Designing a small helical binder for GrpE

The target is GrpE from Tremblaya princeps, a member of the family of nucleotide exchange factors for the chaperone DnaK. The site is mostly helical: a stretch of methionine, valine, leucine and isoleucine side chains, bordered by polar residues and a short acidic loop. The binder has 69 residues and lays two helices across it.

Target sequence: MRATSDSMGGVGQSHATNAEGYVWRDVGVRGRIADLECMLSRARSDAEGARRRYDDGAAKLRLFSSEDMIRQVLPVMDNIERSLQDDTGAGMREGVEQTGRQLRAMLHRNGIDVIYPKDEMFDPRLHQAVEVVEAEGADGMVVSVLQKGYRLHDRVLRPAMVVVSKGRNVRPQIP

Starting binder: SFEEMLSEFKEFLAKLEKRKKEAEKELAASSSKKDIARLKKAIEYYTPIIDSIKPVIASLEERIAALNS

A model of the two together, with the target as the first chain:
Amino acid sequence: MRATSDSMGGVGQSHATNAEGYVWRDVGVRGRIADLECMLSRARSDAEGARRRYDDGAAKLRLFSSEDMIRQVLPVMDNIERSLQDDTGAGMREGVEQTGRQLRAMLHRNGIDVIYPKDEMFDPRLHQAVEVVEAEGADGMVVSVLQKGYRLHDRVLRPAMVVVSKGRNVRPQIP
Amino acid sequence: SFEEMLSEFKEFLAKLEKRKKEAEKELAASSSKKDIARLKKAIEYYTPIIDSIKPVIASLEERIAALNS
Repeated sequence: MRATSDSMGGVGQSHATNAEGYVWRDVGVRGRIADLECMLSRARSDAEGARRRYDDGAAKLRLFSSEDMIRQVLPVMDNIERSLQDDTGAGMREGVEQTGRQLRAMLHRNGIDVIYPKDEMFDPRLHQAVEVVEAEGADGMVVSVLQKGYRLHDRVLRPAMVVVSKGRNVRPQIP
Repeated sequence: SFEEMLSEFKEFLAKLEKRKKEAEKELAASSSKKDIARLKKAIEYYTPIIDSIKPVIASLEERIAALNS
């Protein structure tokens, strides 16, 4: 610090050592600047490292929690169910049944539940009515399930495709 | 995990492909009308399931590779 401003009046820079010299004060300021530059460099390095760790963690969460991967499993479940509806020999059927049970358990461990509302009331949040038939019983009952639905916790991945009943009242009455 | 899912799907595929391949081999050697009908039915039973598993395995392998890169 050689500034003689009012020169030396920049008072906050003065050091009260008995061996005062411009070189000594100059070295002190340069030492402080070097310390601050090191601290800044380390802080930038730490911040960049933290950002990389955050980005890596977020990418892994998306890949491990990917709804799109689970949606690709659903056709496998559909084909298993279609095959099990056929009248086949017990040995062939049992192997497919075992695979189906293991897949369902795997889906359940990943938070996926089956929507199979046979003989339940139609719920438009979980079901899609693709056909209405006249049947005995209450209006709006699910009489058959054409394709199972699946949900991830509270999120519907695919609604169940169902056939619903229309009550036997053939004279629709407007209220 | 995806790695556990991949291992399970590979096991499923291997079991079903083995059964399908055994049926195809037996079909090629068979002359009985009843056996031919049974074997064709077995092949039709496994084929759609096998075909739907293969893309799942490929997708799992891609995701696992992306996670490890």

All structures here, and all judgments of whether binding rises, falls or holds, are computed rather than measured. Each mutant is made from the current lead, initially the starting binder, and every mutation is in the binder.

We begin with K41->L + A42->F in the second helix, where K41 grazes target D87 and T88, and A42 rests on target M92. The pair probably makes no difference to binding and is set aside. L41 reaches target T88 and F42 still meets only target M92, so the added hydrophobic surface seems to find little to bury.

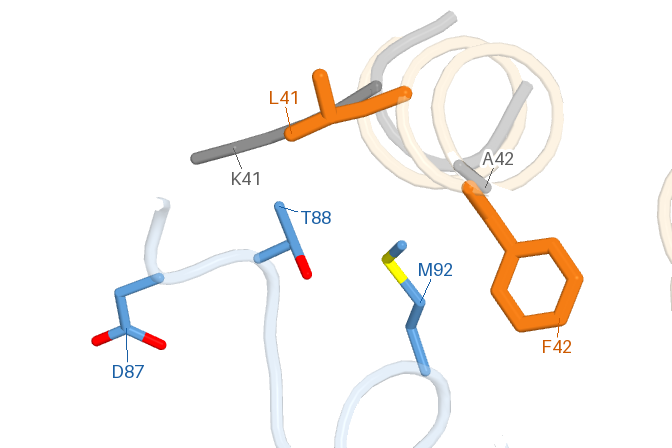
K41->L + A42->F near target D87, T88 and M92, with old side chains gray, new ones orange and target residues blue. Only one of the repeated predictions is pictured each time, with dashes for its possible hydrogen bonds; some don't hold up in repeat predictions, and the text doesn't count them.

R19->N shortens a first-helix arginine that only brushes target G95. The prediction classes it as affinity-enhancing, and it becomes the current lead. N19 has no lasting contact with the target, so the gain has no clear structural explanation. Binder Y45 shifts toward target D86, but it also did so in the previous mutant without benefit.

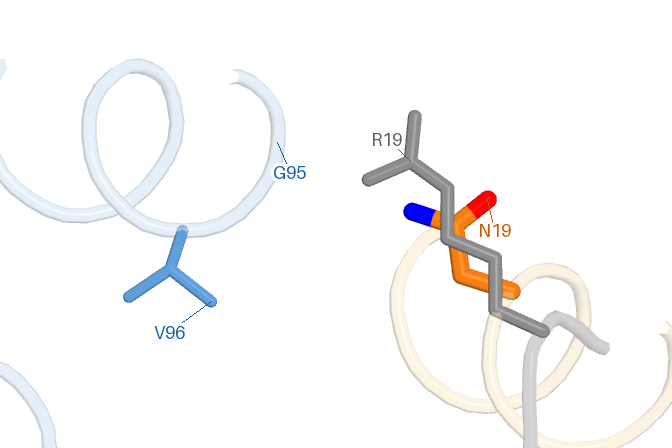
R19->N near target G95 and V96.

F9->L + K15->T alters two first-helix residues: F9 sits against target V73, L103 and M106, while K15 skims target Q98 and Q102. The current lead is predicted to be much the better binder and stays. L9 hardly reaches target L103 and M106, and T15 loses touch. An underfilled hydrophobic patch is the likely cost, though the mutations are not separated.

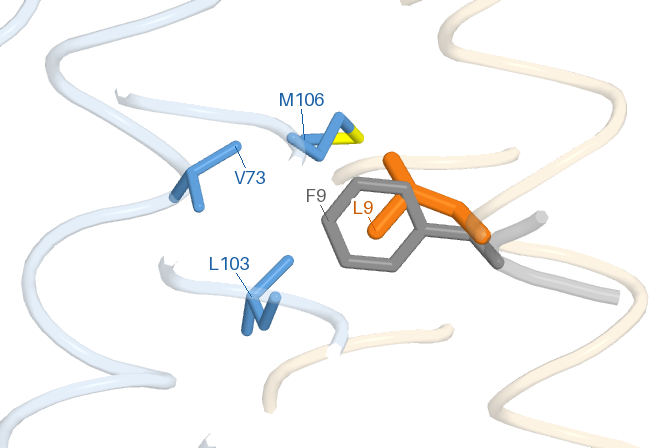
F9->L with target V73, L103 and M106.

S59->D replaces a second-helix serine that touches target M69 and hydrogen-bonds to target Q72. Modelled binding deteriorates, and the mutation is dropped. D59 stays beside target Q72 without the hydrogen bond, so the interface probably pays to desolvate a carboxylate that has no partner.

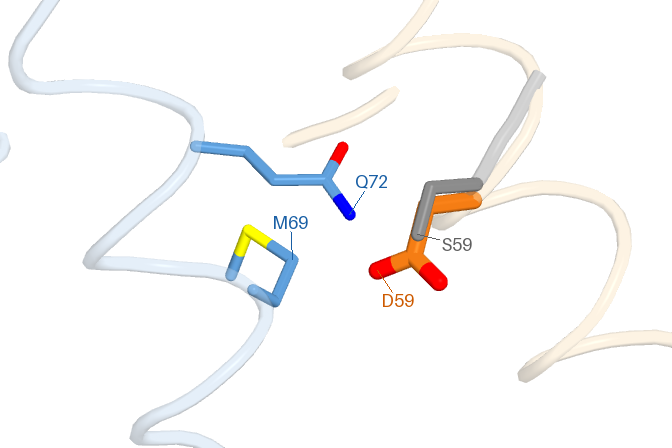
S59->D with target M69 and Q72.

I53->F + L60->I changes second-helix residues lying on target V76 and M69, respectively. Computed binding is far lower, so the lead stands. Both contacts survive, and F53 also reaches target T99. The ring or the beta-branched isoleucine may fit poorly, but the contacts do not show why.

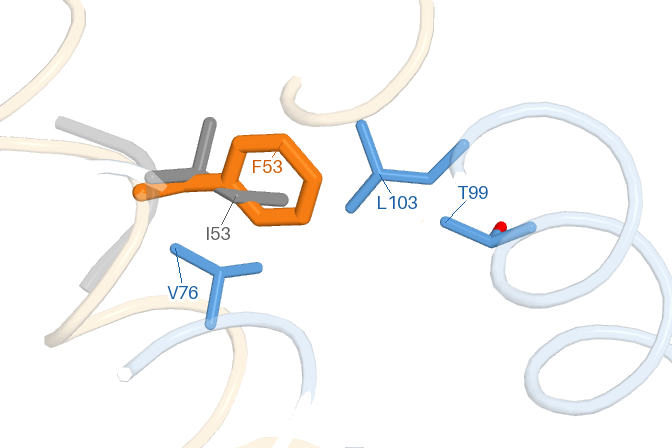
I53->F with target V76, T99 and L103.

M5->F + Y46->K involves M5, against target M106, and Y46, against target V96. This is predicted to leave a poorer binder and is not kept. F5 adds target M69 and N110 to its neighbors, while K46 remains on target V96. A charge beside that valine could outweigh the extra packing, or the phenyl ring could itself be too bulky.

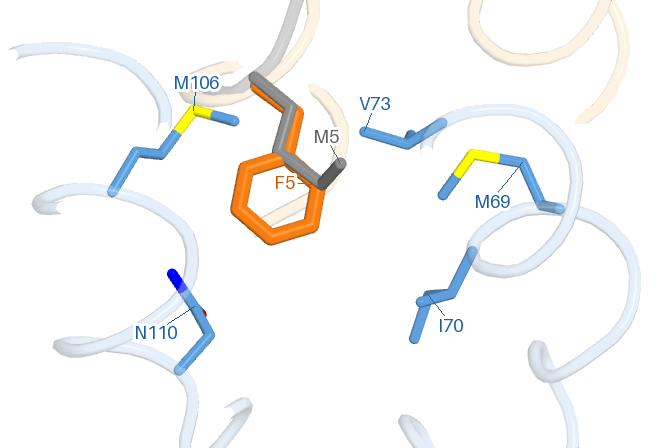
M5->F among target M69, I70, V73, M106 and N110.

F9->Y + K41->S revisits F9, on the target V73, L103 and M106 patch, and K41, which in the current lead touches target T88 and forms a salt bridge with target D86. The pair probably impairs binding severely and is discarded. The binder cannot be placed reliably, so there are no new contacts to read. A hydroxyl forced into a hydrophobic patch is a plausible cause, though serine also gives up the salt bridge.

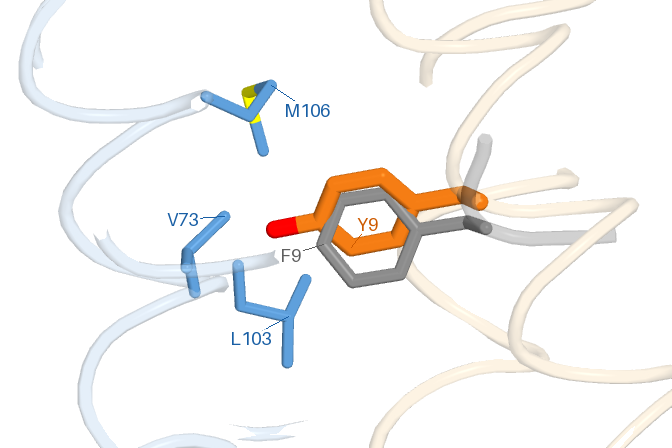
F9->Y with target V73, L103 and M106.

Y45->F removes the hydroxyl from a tyrosine that lies along target S83, D86 and T88 and hydrogen-bonds to that aspartate. The calculation marks it as strongly affinity-reducing, and the lead is unchanged. F45 keeps target S83 and T88 and picks up target M92 and V96, but loses D86. With only one mutation involved, this suggests that the polar bond matters more here than added hydrophobic contact.

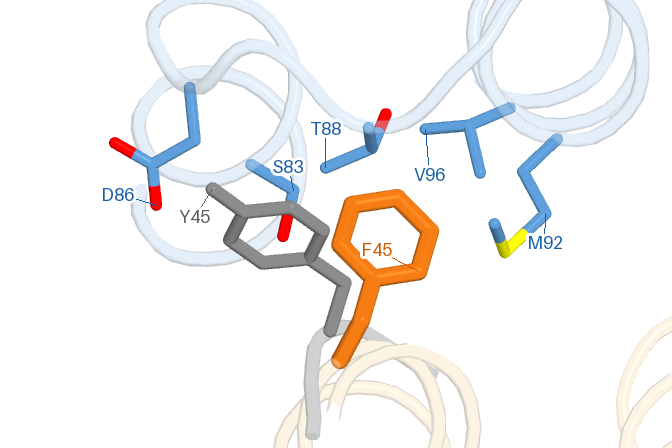
Y45->F with target S83, D86, T88, M92 and V96.

N19->Q + L60->R lengthens N19, which has no regular partner, and puts a charge in place of L60, on target M69. Of the two designs, the current lead is expected to bind far better and is retained. Q19 stays out of contact. R60 still touches target M69 and pairs with target D68, but the binder shifts: its M5 leaves target M106, and its Y45 no longer lies against target D86 and T88. The new salt bridge may come at the expense of the overall fit.

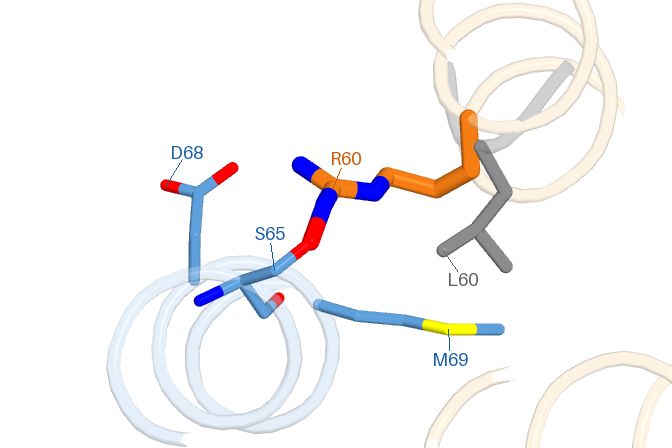
L60->R with target S65, D68 and M69, the old binder overlaid on the new pose.

E22->R + Y45->N reverses the charge of E22, which is clear of the target, and shrinks Y45, the hydrogen-bond partner of target D86. Predicted binding improves, and this mutant takes over as the current lead. R22 makes no persistent contact, while N45 keeps the bond to target D86 and stays against target S83. Binder A23 now meets target M92, and binder R38 meets target T88. Position 45 seems to need a hydrogen-bond donor more than a ring, although the gain cannot be assigned to either mutation alone.

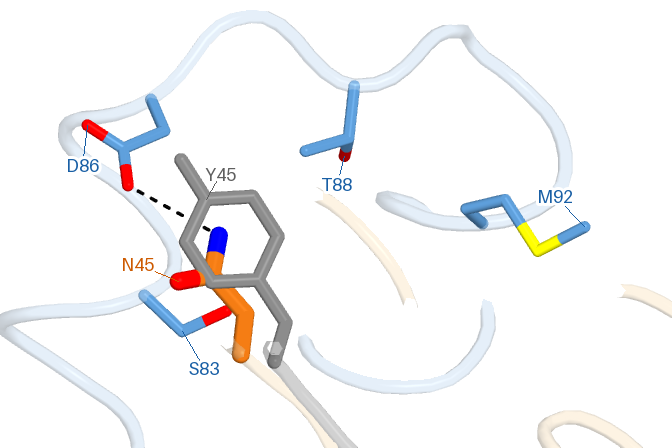
Y45->N with target S83, D86, T88 and M92.

A23->D + K41->E puts acids in place of A23, on target M92, and K41, against target D86 and T88. Modelled binding is lower, and neither is kept. D23 leaves the methionine and E41 retains only the threonine; binder Y46 also loses a hydrogen bond to the backbone of target M92. Repulsion from the acidic loop and a charge beside methionine are both reasonable explanations.

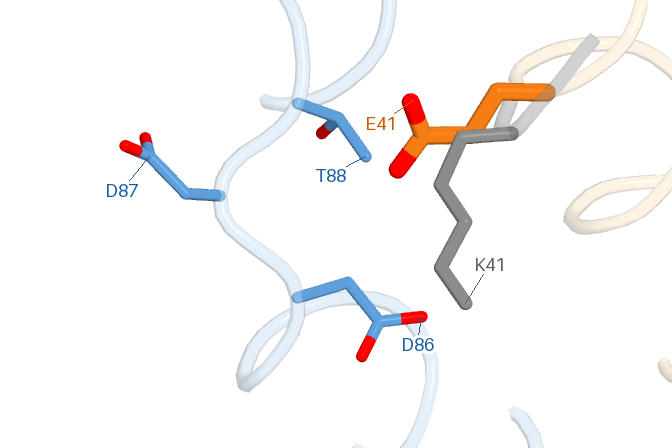
K41->E with target D86, D87 and T88.

L16->M swaps a first-helix leucine in glancing contact with target T99. Binding is predicted to be about unchanged, so leucine stays. M16 settles on target V96, apparently trading one modest contact for another.

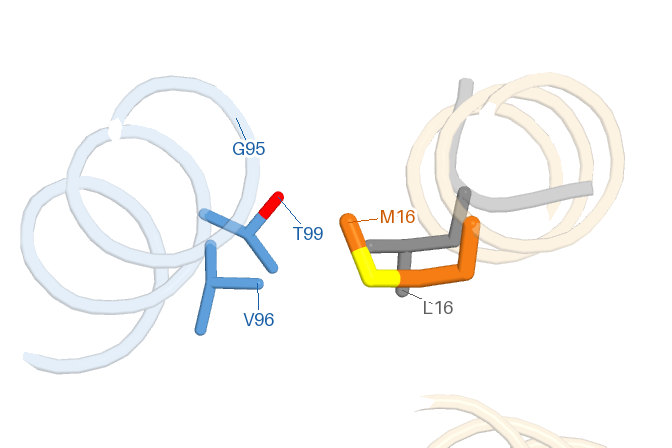
L16->M with target G95, V96 and T99.

F12->M + P48->L concerns F12, which covers target T99, Q102, L103 and M106, and P48, whose backbone hydrogen-bonds to target N79. The pair probably leaves binding much as it was and is not adopted. M12 keeps all those neighbors except target M106, and L48 preserves the backbone bond. Neither original ring appears essential.

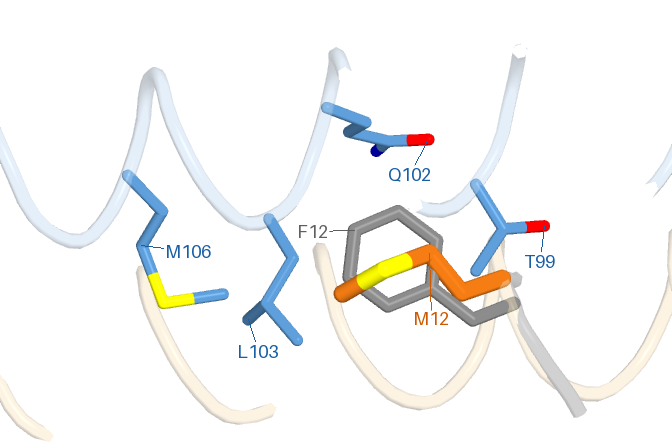
F12->M with target T99, Q102, L103 and M106.

V56->L enlarges a second-helix valine nestled among target M69, Q72 and V73. It is computed to be affinity-reducing, so valine stays. L56 touches the same residues, which suggests extra bulk in a space already filled.

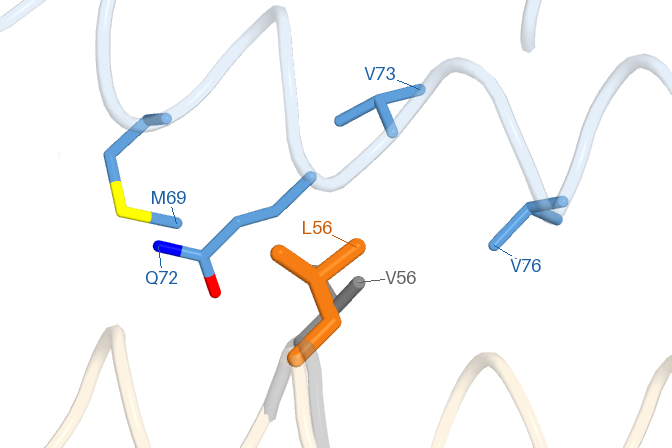
V56->L with target M69, Q72, V73 and V76.

F12->Q + P48->D puts polar side chains at F12, over target T99, Q102, L103 and M106, and at P48, backbone-bonded to target N79. Between this mutant and the current lead, the predicted better binder is the mutant, which becomes the new lead. Q12 hydrogen-bonds to target T99 and Q102 while still touching target L103. D48 keeps the backbone bond and adds a salt bridge to target R82. Since hydrophobic replacements here were neutral, matching these polar partners probably explains the gain, though each mutation's share is unknown.

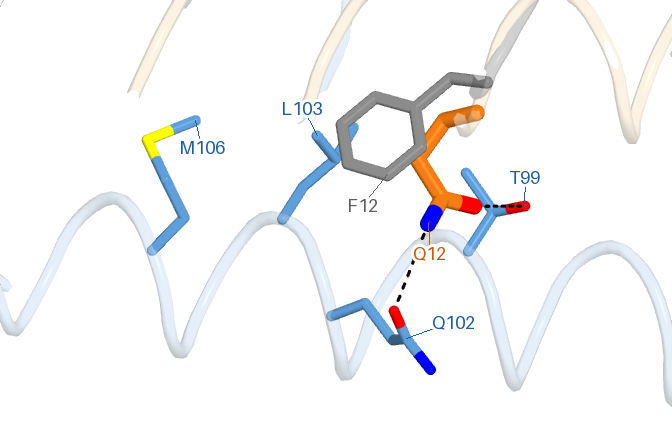
F12->Q with target T99, Q102, L103 and M106.

E4->D shortens a glutamate near the binder's N terminus that forms a salt bridge with target R109. Computed binding holds steady, and E4 is retained. D4 keeps the bridge and adds a hydrogen bond to target N110, so either acid seems to serve at this edge.

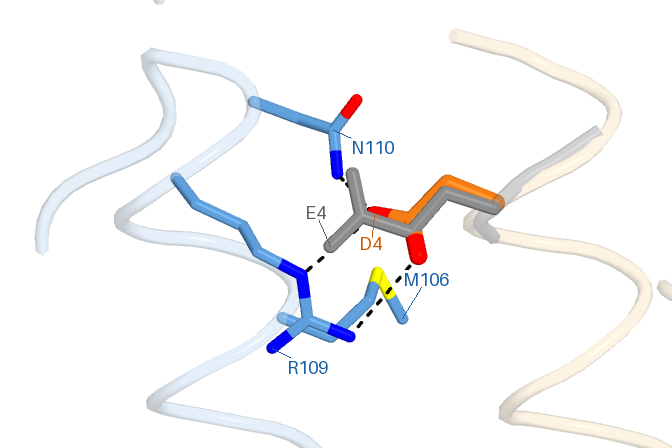
E4->D with target M106, R109 and N110.

The best design overall carries F12->Q + R19->N + E22->R + Y45->N + P48->D. It is predicted to bind far better than the starting binder, with a confidently modelled interface.

Final binder: SFEEMLSEFKEQLAKLEKNKKRAEKELAASSSKKDIARLKKAIENYTDIIDSIKPVIASLEERIAALNS

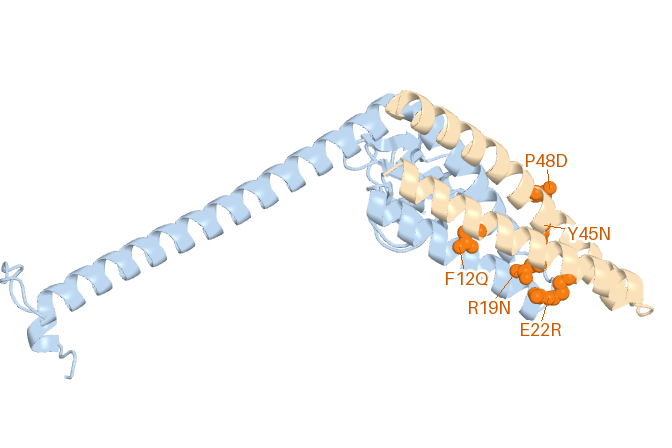
The final complex, with the target pale blue, the binder pale orange and side chains that differ from the start as orange spheres.

For this target, the predictions favor a closely fitted hydrophobic center. That means phenylalanine at binder position 9 against target V73, L103 and M106, with binder M5, Y46, I49, I53, V56 and L60 covering the surface formed by target M69, I70, V73, V76, I80, M92, V96 and M106. Only V56 among these was changed alone, so the other preferences are less certain.

Around that center they favor polar side chains with specific partners: glutamine at binder position 12 for target T99 and Q102, a donor such as asparagine at 45 for target D86, aspartate at 48 for target R82, serine at 59 for target Q72, and either acid at 4 for target R109. Asparagine at binder position 19 is preferred to arginine, for reasons that remain unclear. The predictions argue against extra bulk in the center, charges beside its hydrophobic residues, an acid facing the target's acidic loop, and giving up the hydrogen bond to target D86 for more hydrophobic contact.